Q: The target is a plasmid replication, integration and excision activator from Mycobacteriales, possibly just one domain of it, and the binder is an antibody Fv.

Target: MVTGAMLAEAATVADGKLYVLGGVLTDFWQPPGGYLIETLLIVLIQAEEGDLHNPQFVEVSITTPDGKSGSSRLPVPEVATAGTRAGFFFHKIGFEAKVPGQYVIVVESVSLPIEVHAPQFG

Starting design: VH: QVQLVQSGAEVKKPGASVKLSCKASGFTSSLSYYSWVRQAPGQGLEWMGEIDTFNLWTNYAQKFQGRVTITADTSTSTAYMELSSLRSEDTAVYYCAREDQNVIDPDVSDPNYFLDSWGQGTLVTVSS VL: DIQMTQSPSSLSASVGDKVTITCHASQGIKKYVAWYQQKPGKAPKPLIYAASNLQSGVPSRFSGGGSGADYTLTISSLQPEDFATYYCQQLYNRPSTFGQGTKVEIK

The predicted pose of the binder on its target:
């Protein structure tokens, strides 16, 4: 069961602990000459001992300012469900952001509203 | 276009280990998985496991758990698969394959879930 | 594990024939299905992803369909280069599994 999610610049694991750098991200900019935005998604899950509660995938969707929606699935690594009642994993995700405005990334039951800005010029 | 080039054929005795390599060249996405799939002579395809090229976390088919180790070196764009305690039934062609990570495009509803690039295969023969 | 059962296991057809290969999953797999072509001595070549989407560079005579647990690969007009073994793969659950293959032979 997904219990939390956040967007960040980087993550690593040391001594069984999650280390997050550059979180929580809520603002992104369309790149020059394109629309692809890549970011790191960190997912917190409650995994229970036994096969009935061991998720293999997490659904991720995005809703655009103009009401369109797309989705994908992220594989859950075995280590994220092993040995503890509180697990985590992280994945790089990408999405096409063709219009500026408020997007909502939905990770199962968790909503992450973000703002996508038009490119800035110095 | 991604090209996957695998290491050469191997002949092994029962009980030994083998470590195969798979080097990617050309365009690659940071959002990709390597999978290893084998095919015994005259048989179908069997998925062994996968590795996420970003976080290096793995998933293995239960059949191979404890005998298979999949690793990757992102600096050389190379994935590896090591299979230990070899038996004669491990004689097969071993393929590496990549899954391009889906970019979520709200104008296109179907995510890309398949092994879109395959290596040429590596024959591993296990005999006494 | 999800079992994938292909039908038929082999067939013979003439150039120009319509060929249909079916794949039955042991449970619903929500269109997480890919199809591959494999010629002797070669790696599998992807044809179809997400049940119905044609991979770039694959001739339009190939098409895919289905839903739930039942999926099809169709070759609308068989060509000499199409004789090969075809595999379906489910990517819904781990371990990912393949059908046993369908060998297509030209009469």
């Amino acid at each position: 069961m997904v219990t939390g999610a956040m967007l960040a610049e980087a993550a690593t694991v040391a001594d069984g602990k999650l280390y997050v750098l550059g979180g929580v991200l809520t603002d992104f900019w369309q790149p020059p000459g394109g629309y692809l935005i890549e970011t790191l998604l960190i997912v917190l899950i409650q995994a229970e001992e036994g096969d009935l509660h061991n998720p293999q995938f997490v659904e991720v969707s995005i809703t655009t300012p103009d009401g369109k929606s797309g989705s994908s699935r992220l594989p859950v690594p075995e280590v994220a469900t092993a040995g503890t009642r509180a697990g985590f994993f992280f994945h790089k995700i990408g999405f096409e952001a063709k219009v500026p405005g408020q997007y909502v990334i939905v990770v199962e039951s968790v909503s992450l509203p973000i703002e996508v800005h038009a490119p800035q010029f110095g | 276009q991604v090209q996957l080039v695998q290491s050469g054929a191997e002949v092994k005795k029962p009980g030994a280990s083998v470590k195969l390599s798979c080097k990617a060249s050309g365009f690659t996405s940071s959002l990709s998985y390597y999978s290893w799939v084998r095919q015994a002579p005259g048989q179908g395809l069997e998925w062994m496991g996968e590795i996420d090229t970003f976080n290096l976390w793995t998933n293995y088919a239960q059949k191979f758990q404890g005998r298979v180790t999949i690793t990757a070196d992102t600096s050389t764009s190379t994935a590896y698969m090591e299979l230990s305690s070899l038996r004669s039934e491990d004689t097969a062609v071993y393929y590496c394959a990549r899954e391009d990570q889906n970019v979520i495009d709200p104008d296109v509803s179907d995510p890309n879930y398949f092994l879109d690039s395959w290596g040429q295969g590596t024959l591993v023969t296990v005999s006494s | 594990d999800i079992q994938m059962t292909q039908s038929p296991s082999s067939l013979s057809a003439s150039v120009g024939d319509k060929v249909t290969i079916t794949c039955h999953a042991s449970q619903g797999i929500k269109k997480y299905v890919a199809w591959y072509q494999q010629k002797p001595g070669k790696a599998p070549k992807p044809l179809i992803y997400a049940a119905s989407n044609l991979q770039s560079g694959v001739p339009s005579r190939f098409s895919g369909g289905g839903s739930g647990a039942d999926y099809t690969l169709t070759i609308s007009s068989l060509q000499p280069e199409d004789f090969a073994t075809y595999y379906c793969q489910q990517l819904y659950n781990r371990p990912s599994t393949f059908g046993q293959g369908t060998k297509v032979e030209i009469k």

How does the antibody sit?

A: Mostly against the target's strands. Numbering runs sequentially along each chain; antibody residues are marked heavy or light, and the rest are the target's. CDR-H3 lies across I62, G70 to S72 and G94 to E96, with aspartates reaching K68 and K98. CDR-H1 and CDR-H2 cover P75, P77 and F89 to K92, while the light chain meets Q56 and R73. All structures here are computed, and effects on binding are inferred from them rather than measured.

Q: What does heavy Y33L/I104V do?

A: Predicted binding is essentially unchanged. Heavy Y33, in CDR-H1, rests on P75 and hydrogen-bonds to H91; leucine makes no lasting contact. In CDR-H3, the shorter valine loses F95 but keeps the backbone hydrogen bonds to G94 and E96. New contacts with H91 from heavy F54 and N102 may compensate.

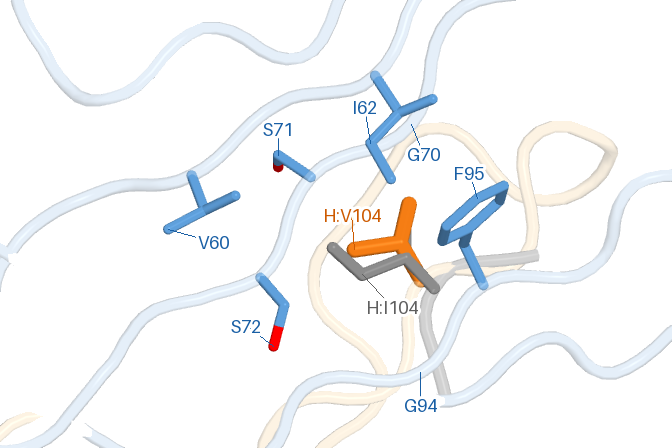
Heavy I104V is shown near I62, S71 and F95, with the old side chain gray, the new one orange and target residues blue. Here and below, any dashes link polar atoms that lie close in one sampled model; a bond that most other predictions lack is treated as absent in the text.

Q: And heavy Y33K/light Y32F?

A: This mutant leaves predicted binding about the same. The lysine only grazes P75 and gives up H91, again suggesting that the heavy-chain tyrosine is dispensable. In CDR-L1, phenylalanine lies against R73 just as tyrosine does.

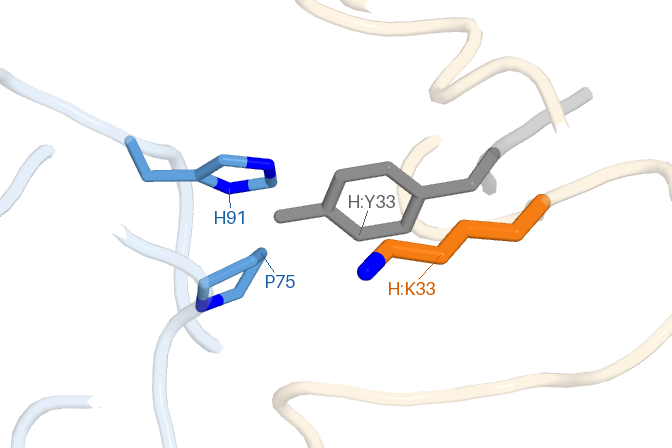
Heavy Y33K is shown with P75 and H91.

Q: What about heavy P106D/light N93Y?

A: The pair is predicted to diminish binding. Heavy P106, in CDR-H3, fits against T64, K68 and S69. Aspartate keeps T64 and forms a salt bridge with K98, but loses the others, and heavy D105 ends up near the like-charged E96. In CDR-L3, tyrosine hardly reaches Q56, which the asparagine contacts. Either substitution could be responsible.

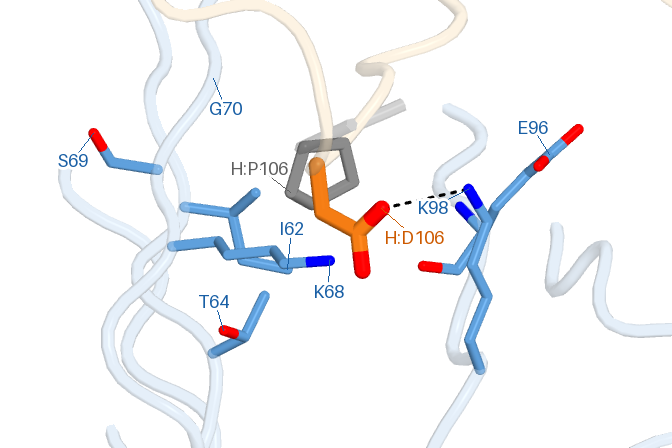
Heavy P106D is shown among T64, K68, S69 and K98.

Q: How does heavy N59G/D105G fare?

A: It is computed to be unfavorable. Heavy N59, in CDR-H2, loses its hydrogen bond to the E78 backbone, and heavy D105 loses its salt bridge with K98 and its packing against E96. Glycine has no side chain to replace these, and may also loosen the loops.

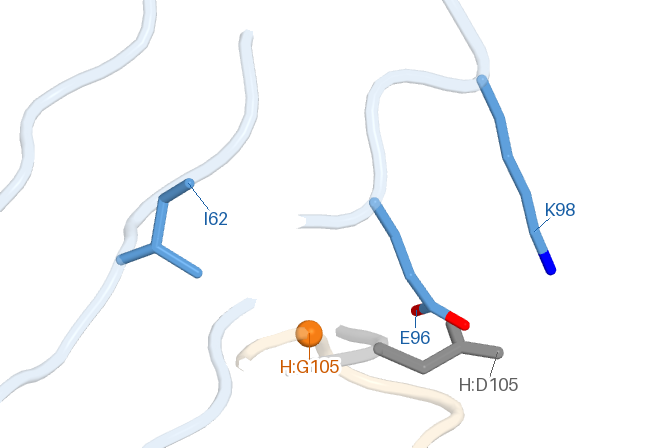
Heavy D105G is shown with I62, E96 and K98.

Q: What happens with heavy S30L/F54A/light R94E?

A: Little changes in predicted binding. Heavy position 30, in CDR-H1, is peripheral with either residue. Alanine at heavy 54, in CDR-H2, keeps K92 but leaves L40 and F90. Glutamate at light 94, in CDR-L3, retains only its backbone hydrogen bond to Q56, dropping the arginine's contacts with P75 and V76. The contacts don't explain why these losses are tolerated.

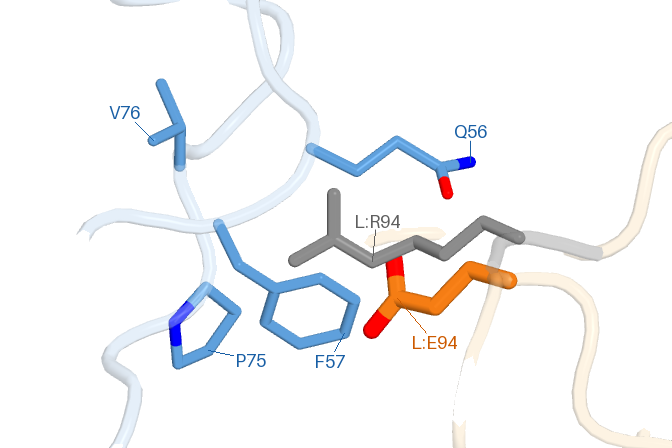
Light R94E is shown with Q56, F57, P75 and V76.

Q: And heavy W57F/light L91G?

A: The substitutions are computed to be roughly neutral. In CDR-H2, phenylalanine covers the same hydrophobic patch as tryptophan: P77, V79, F89 and F90. Light position 91, in CDR-L3, hydrogen-bonds to R73 through its backbone, which glycine can do equally well.

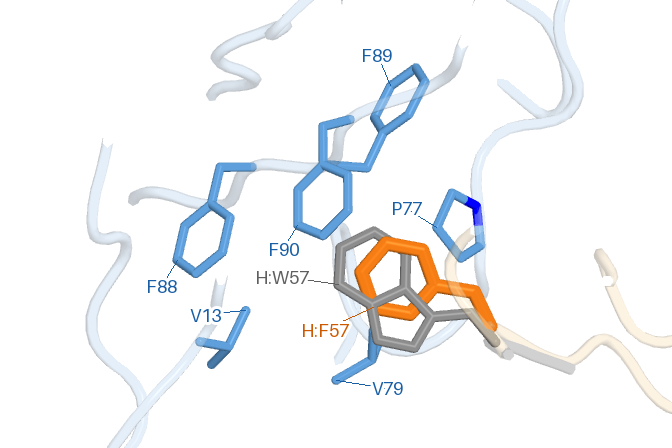
Heavy W57F is shown against P77, V79, F89 and F90.

Q: What of heavy N59A/light Y32E/R94L?

A: Predicted binding stays level. Alanine drops the hydrogen bond to E78, glutamate swaps packing on R73 for a salt bridge, and leucine trades P75 and V76 for F57 while keeping the backbone bond to Q56. Gains and losses may cancel. Since losing heavy N59 is tolerated here, heavy D105G becomes the likelier culprit in the double glycine mutant.

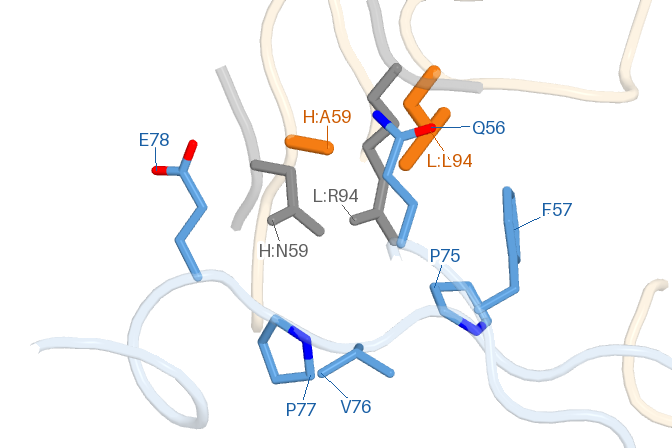
Light R94L and heavy N59A are shown near Q56, F57, P75 and E78.

Q: How about heavy N55Y/light N93F?

A: Predicted binding is reduced. In CDR-H2, the tyrosine keeps the hydrogen bond to the F90 backbone and adds packing on F90 and H91, but heavy W57 loses F89 and F90, perhaps through crowding. The phenylalanine scarcely meets Q56. Both aromatic replacements of light N93 thus accompany a decline, though neither appears alone.

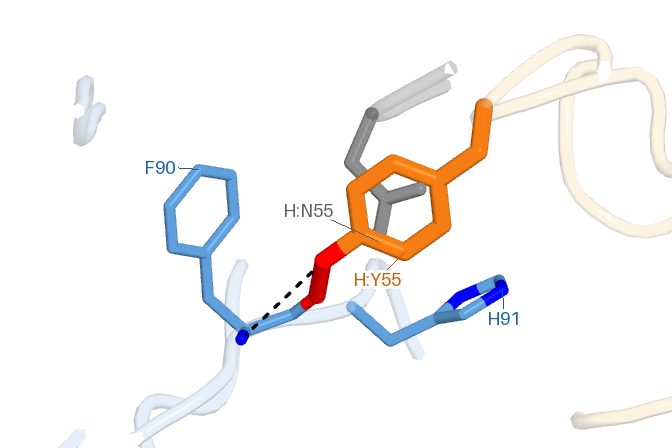
Heavy N55Y is shown with F90 and H91.

Q: What does heavy L31D/light L91H do?

A: It is predicted to boost binding, and becomes the parent sequence. Heavy L31, in CDR-H1, simply leans on K92, whereas aspartate forms a salt bridge with it. Histidine preserves the backbone bond to R73. The charge pairing is a plausible cause, but the histidine may contribute too.

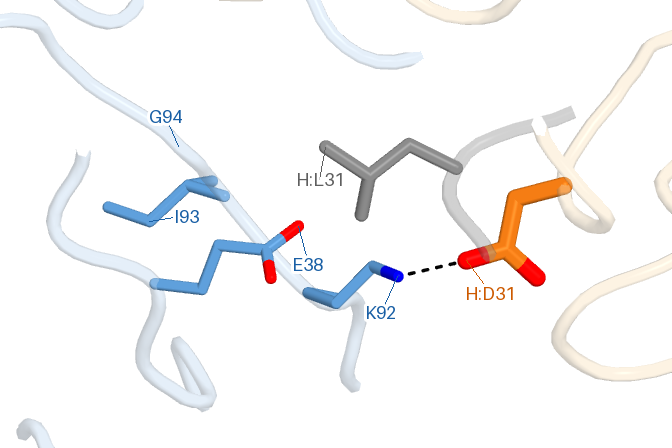
Heavy L31D is shown near E38, K92 and I93.

Q: And heavy W57Y/P111T?

A: Predicted binding is improved, so both substitutions join the parent sequence. Heavy W57 by now contacts only P77, and tyrosine reaches V79 as well. Heavy P111, in CDR-H3, has no stable contact, while threonine hydrogen-bonds to the S71 backbone through both its side chain and its backbone. Replacing proline frees a backbone NH, which probably suits this exposed strand edge.

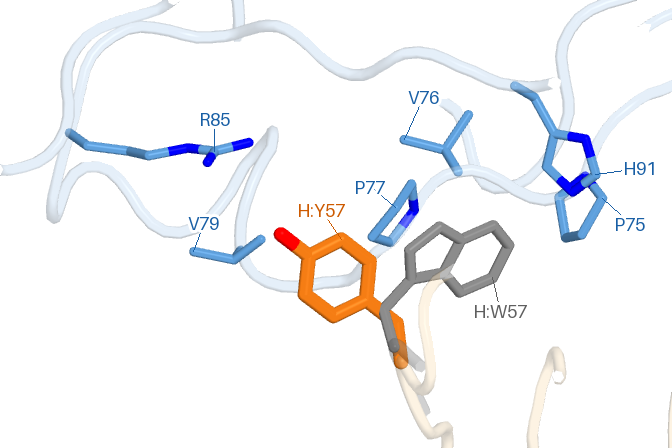
Heavy W57Y is shown near P75, P77 and V79.

Q: What happens with heavy D52H/D110V?

A: This pair is computed to be unfavorable. Heavy D52, in CDR-H2, hydrogen-bonds to H91; histidine merely rests against it. The salt bridge from heavy D31 to K92 also disappears, and heavy F54 loses L40 and H91. Heavy position 110, in CDR-H3, only brushes S71 either way, so the bulkier residue at heavy 52 seems the likelier disturbance.

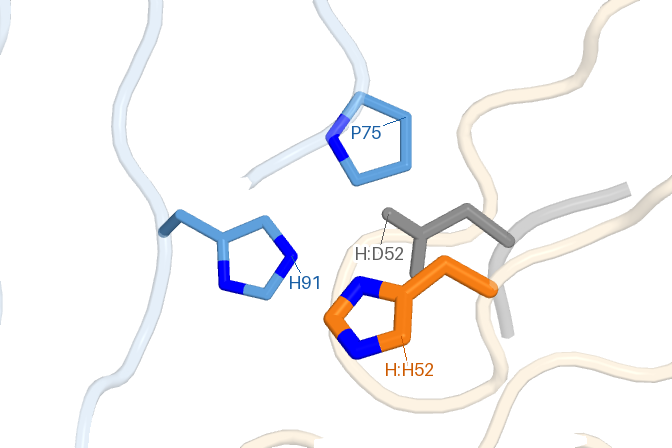
Heavy D52H is shown with P75 and H91.

Q: How does heavy D31L/F54N/V103F fare?

A: The combination is predicted to diminish binding. Restoring leucine replaces the K92 salt bridge with packing on K92 and I93, and asparagine abandons L40, F90 and H91. In CDR-H3, phenylalanine keeps the valine's contacts with L36, G94 and F95 and adds E96, but neighboring heavy I104 loses S72, F95 and its backbone bond to E96. The larger ring may push the loop out of place, though any of these substitutions could matter.

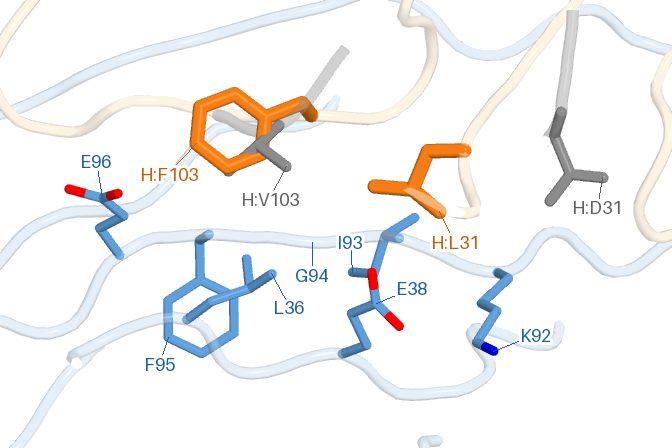
Heavy V103F and D31L are shown near L36, K92, F95 and E96.

Q: What about heavy V103I/P106L?

A: Predicted binding is sharply reduced. Isoleucine keeps G94 but loses L36 and F95. Leucine keeps T64, exchanges K68 and E96 for I62 and F95, and forms a backbone bond with S69. Between them, heavy I104 again loses F95 and its bond to E96. This stretch seems to depend on a precise shape, which a compact valine and a rigid proline may preserve.

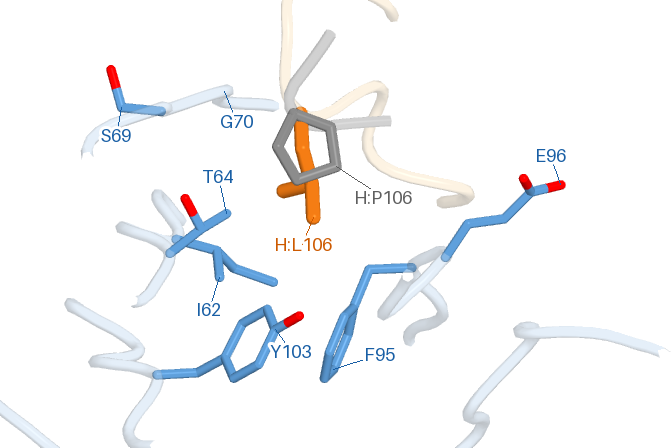
Heavy P106L is shown among I62, T64, S69 and F95.

Q: And heavy N102S/S109P, both in CDR-H3?

A: There is no clear shift in predicted binding. Serine at heavy 102 gains a hydrogen bond to S72, where asparagine has no persistent contact. Proline at heavy 109 gives up the serine's backbone bonds with S71. One may offset the other.

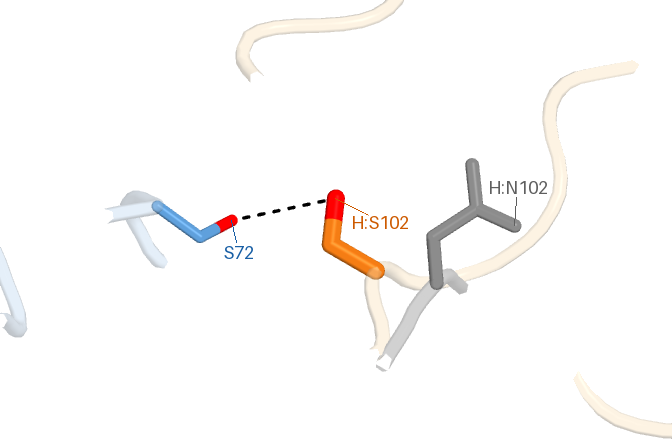
Heavy N102S is shown with S72.

Q: What does heavy Q101F/S109P/light R94Y do?

A: It is computed to be favorable, and becomes the parent sequence. Heavy Q101, in CDR-H3, barely reaches H91, while phenylalanine settles against E38, K92 and I93. At light 94, tyrosine loses the arginine's hydrogen bonds to the Q56 and V76 backbones, but keeps its own backbone bond to Q56 and adds packing on F57 and P75. The proline again makes no stable contact, so the added aromatic packing is the likelier source of the gain.

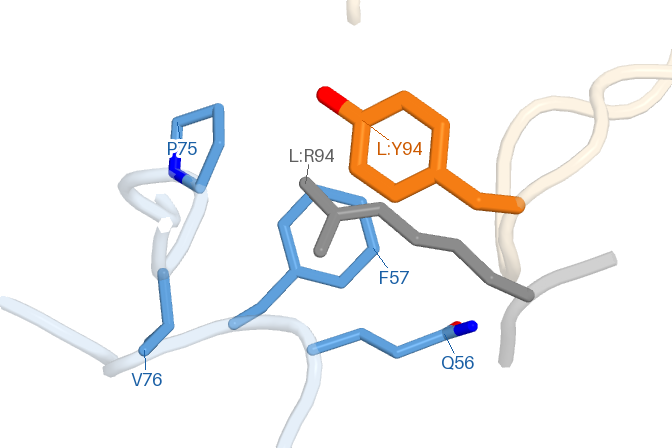
Light R94Y is shown with Q56, F57, P75 and V76.

Q: What of heavy E50D/light Y94K?

A: Predicted binding is reduced. Heavy E50, in CDR-H2, only skims P75, and the shorter aspartate makes no lasting contact. Lysine keeps F57 and the backbone bond, but no longer packs on Q56 or P75. A flexible chain may cover this surface less well than a ring, although the heavy substitution could also matter.

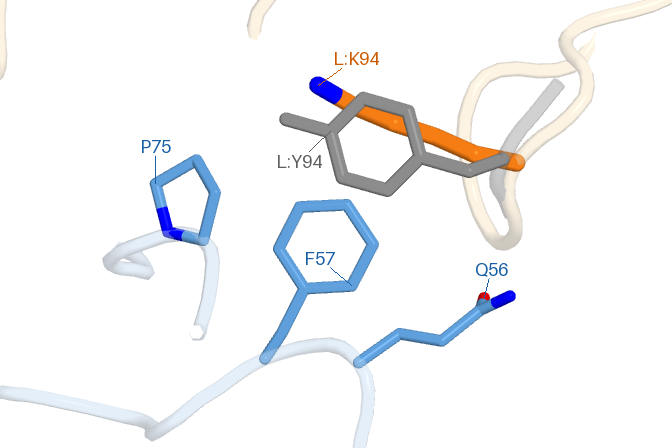
Light Y94K is shown with Q56, F57 and P75.

Q: How about heavy F54M/Y57D/D107E?

A: These substitutions are predicted to diminish binding. Methionine keeps F90 and H91 but loses L40 and K92. Aspartate retains P77 and hydrogen-bonds to the E78 backbone, but leaves F89, putting a charge beside a hydrophobic patch. In CDR-H3, glutamate preserves the salt bridges to K68 and K98, though heavy D105 loses its own. Because heavy position 54 tolerates alanine earlier, losing the ring at heavy 57 is a reasonable suspect.

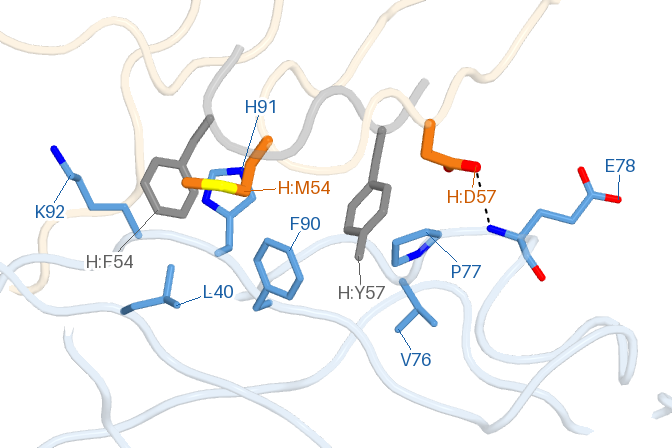
Heavy F54M and Y57D are shown near L40, P77, E78 and F90.

Q: Which design is best overall?

A: The one carrying heavy L31D/W57Y/Q101F/S109P/P111T/light L91H/R94Y. Its predicted binding is greatly improved over the start, and its interface is modelled with confidence.

Final design: VH: QVQLVQSGAEVKKPGASVKLSCKASGFTSSDSYYSWVRQAPGQGLEWMGEIDTFNLYTNYAQKFQGRVTITADTSTSTAYMELSSLRSEDTAVYYCAREDFNVIDPDVPDTNYFLDSWGQGTLVTVSS VL: DIQMTQSPSSLSASVGDKVTITCHASQGIKKYVAWYQQKPGKAPKPLIYAASNLQSGVPSRFSGGGSGADYTLTISSLQPEDFATYYCQQHYNYPSTFGQGTKVEIK

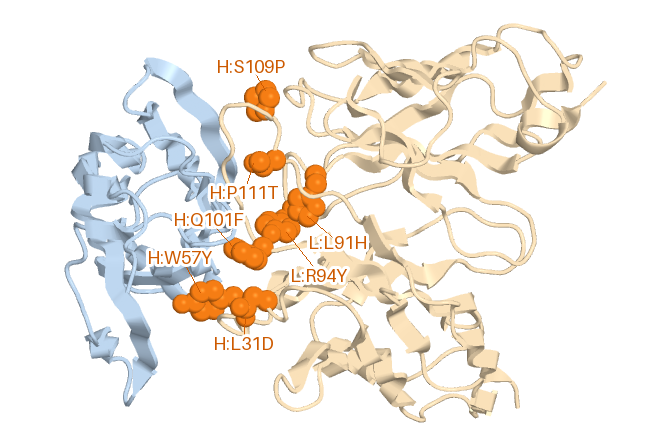
The whole final complex is shown with the target pale blue, the binder pale orange and the side chains that differ from the start as orange spheres.

Q: So what does this target want from a binder?

A: The predictions favor a CDR-H3 that fits closely along the strands: valine at heavy 103, isoleucine or valine at heavy 104 with backbone bonds to G94 and E96, proline at heavy 106, and threonine at heavy 111 beside S71. They favor acidic residues at heavy 31 for K92, and heavy 105 and 107 for K98 and K68, plus aspartate at heavy 52 for H91. Aromatic rings suit heavy 57 over P77 and F89, heavy 101 against K92 and I93, and light 94 over F57 and P75. Heavy 33 and light 32 appear more forgiving.

They argue against enlarging heavy 52, 55 or 103, replacing heavy P106, removing the charge at heavy 105, putting an acid at heavy 57, or placing a ring at light 93. Every mutant combines substitutions, so each of these preferences is an inference.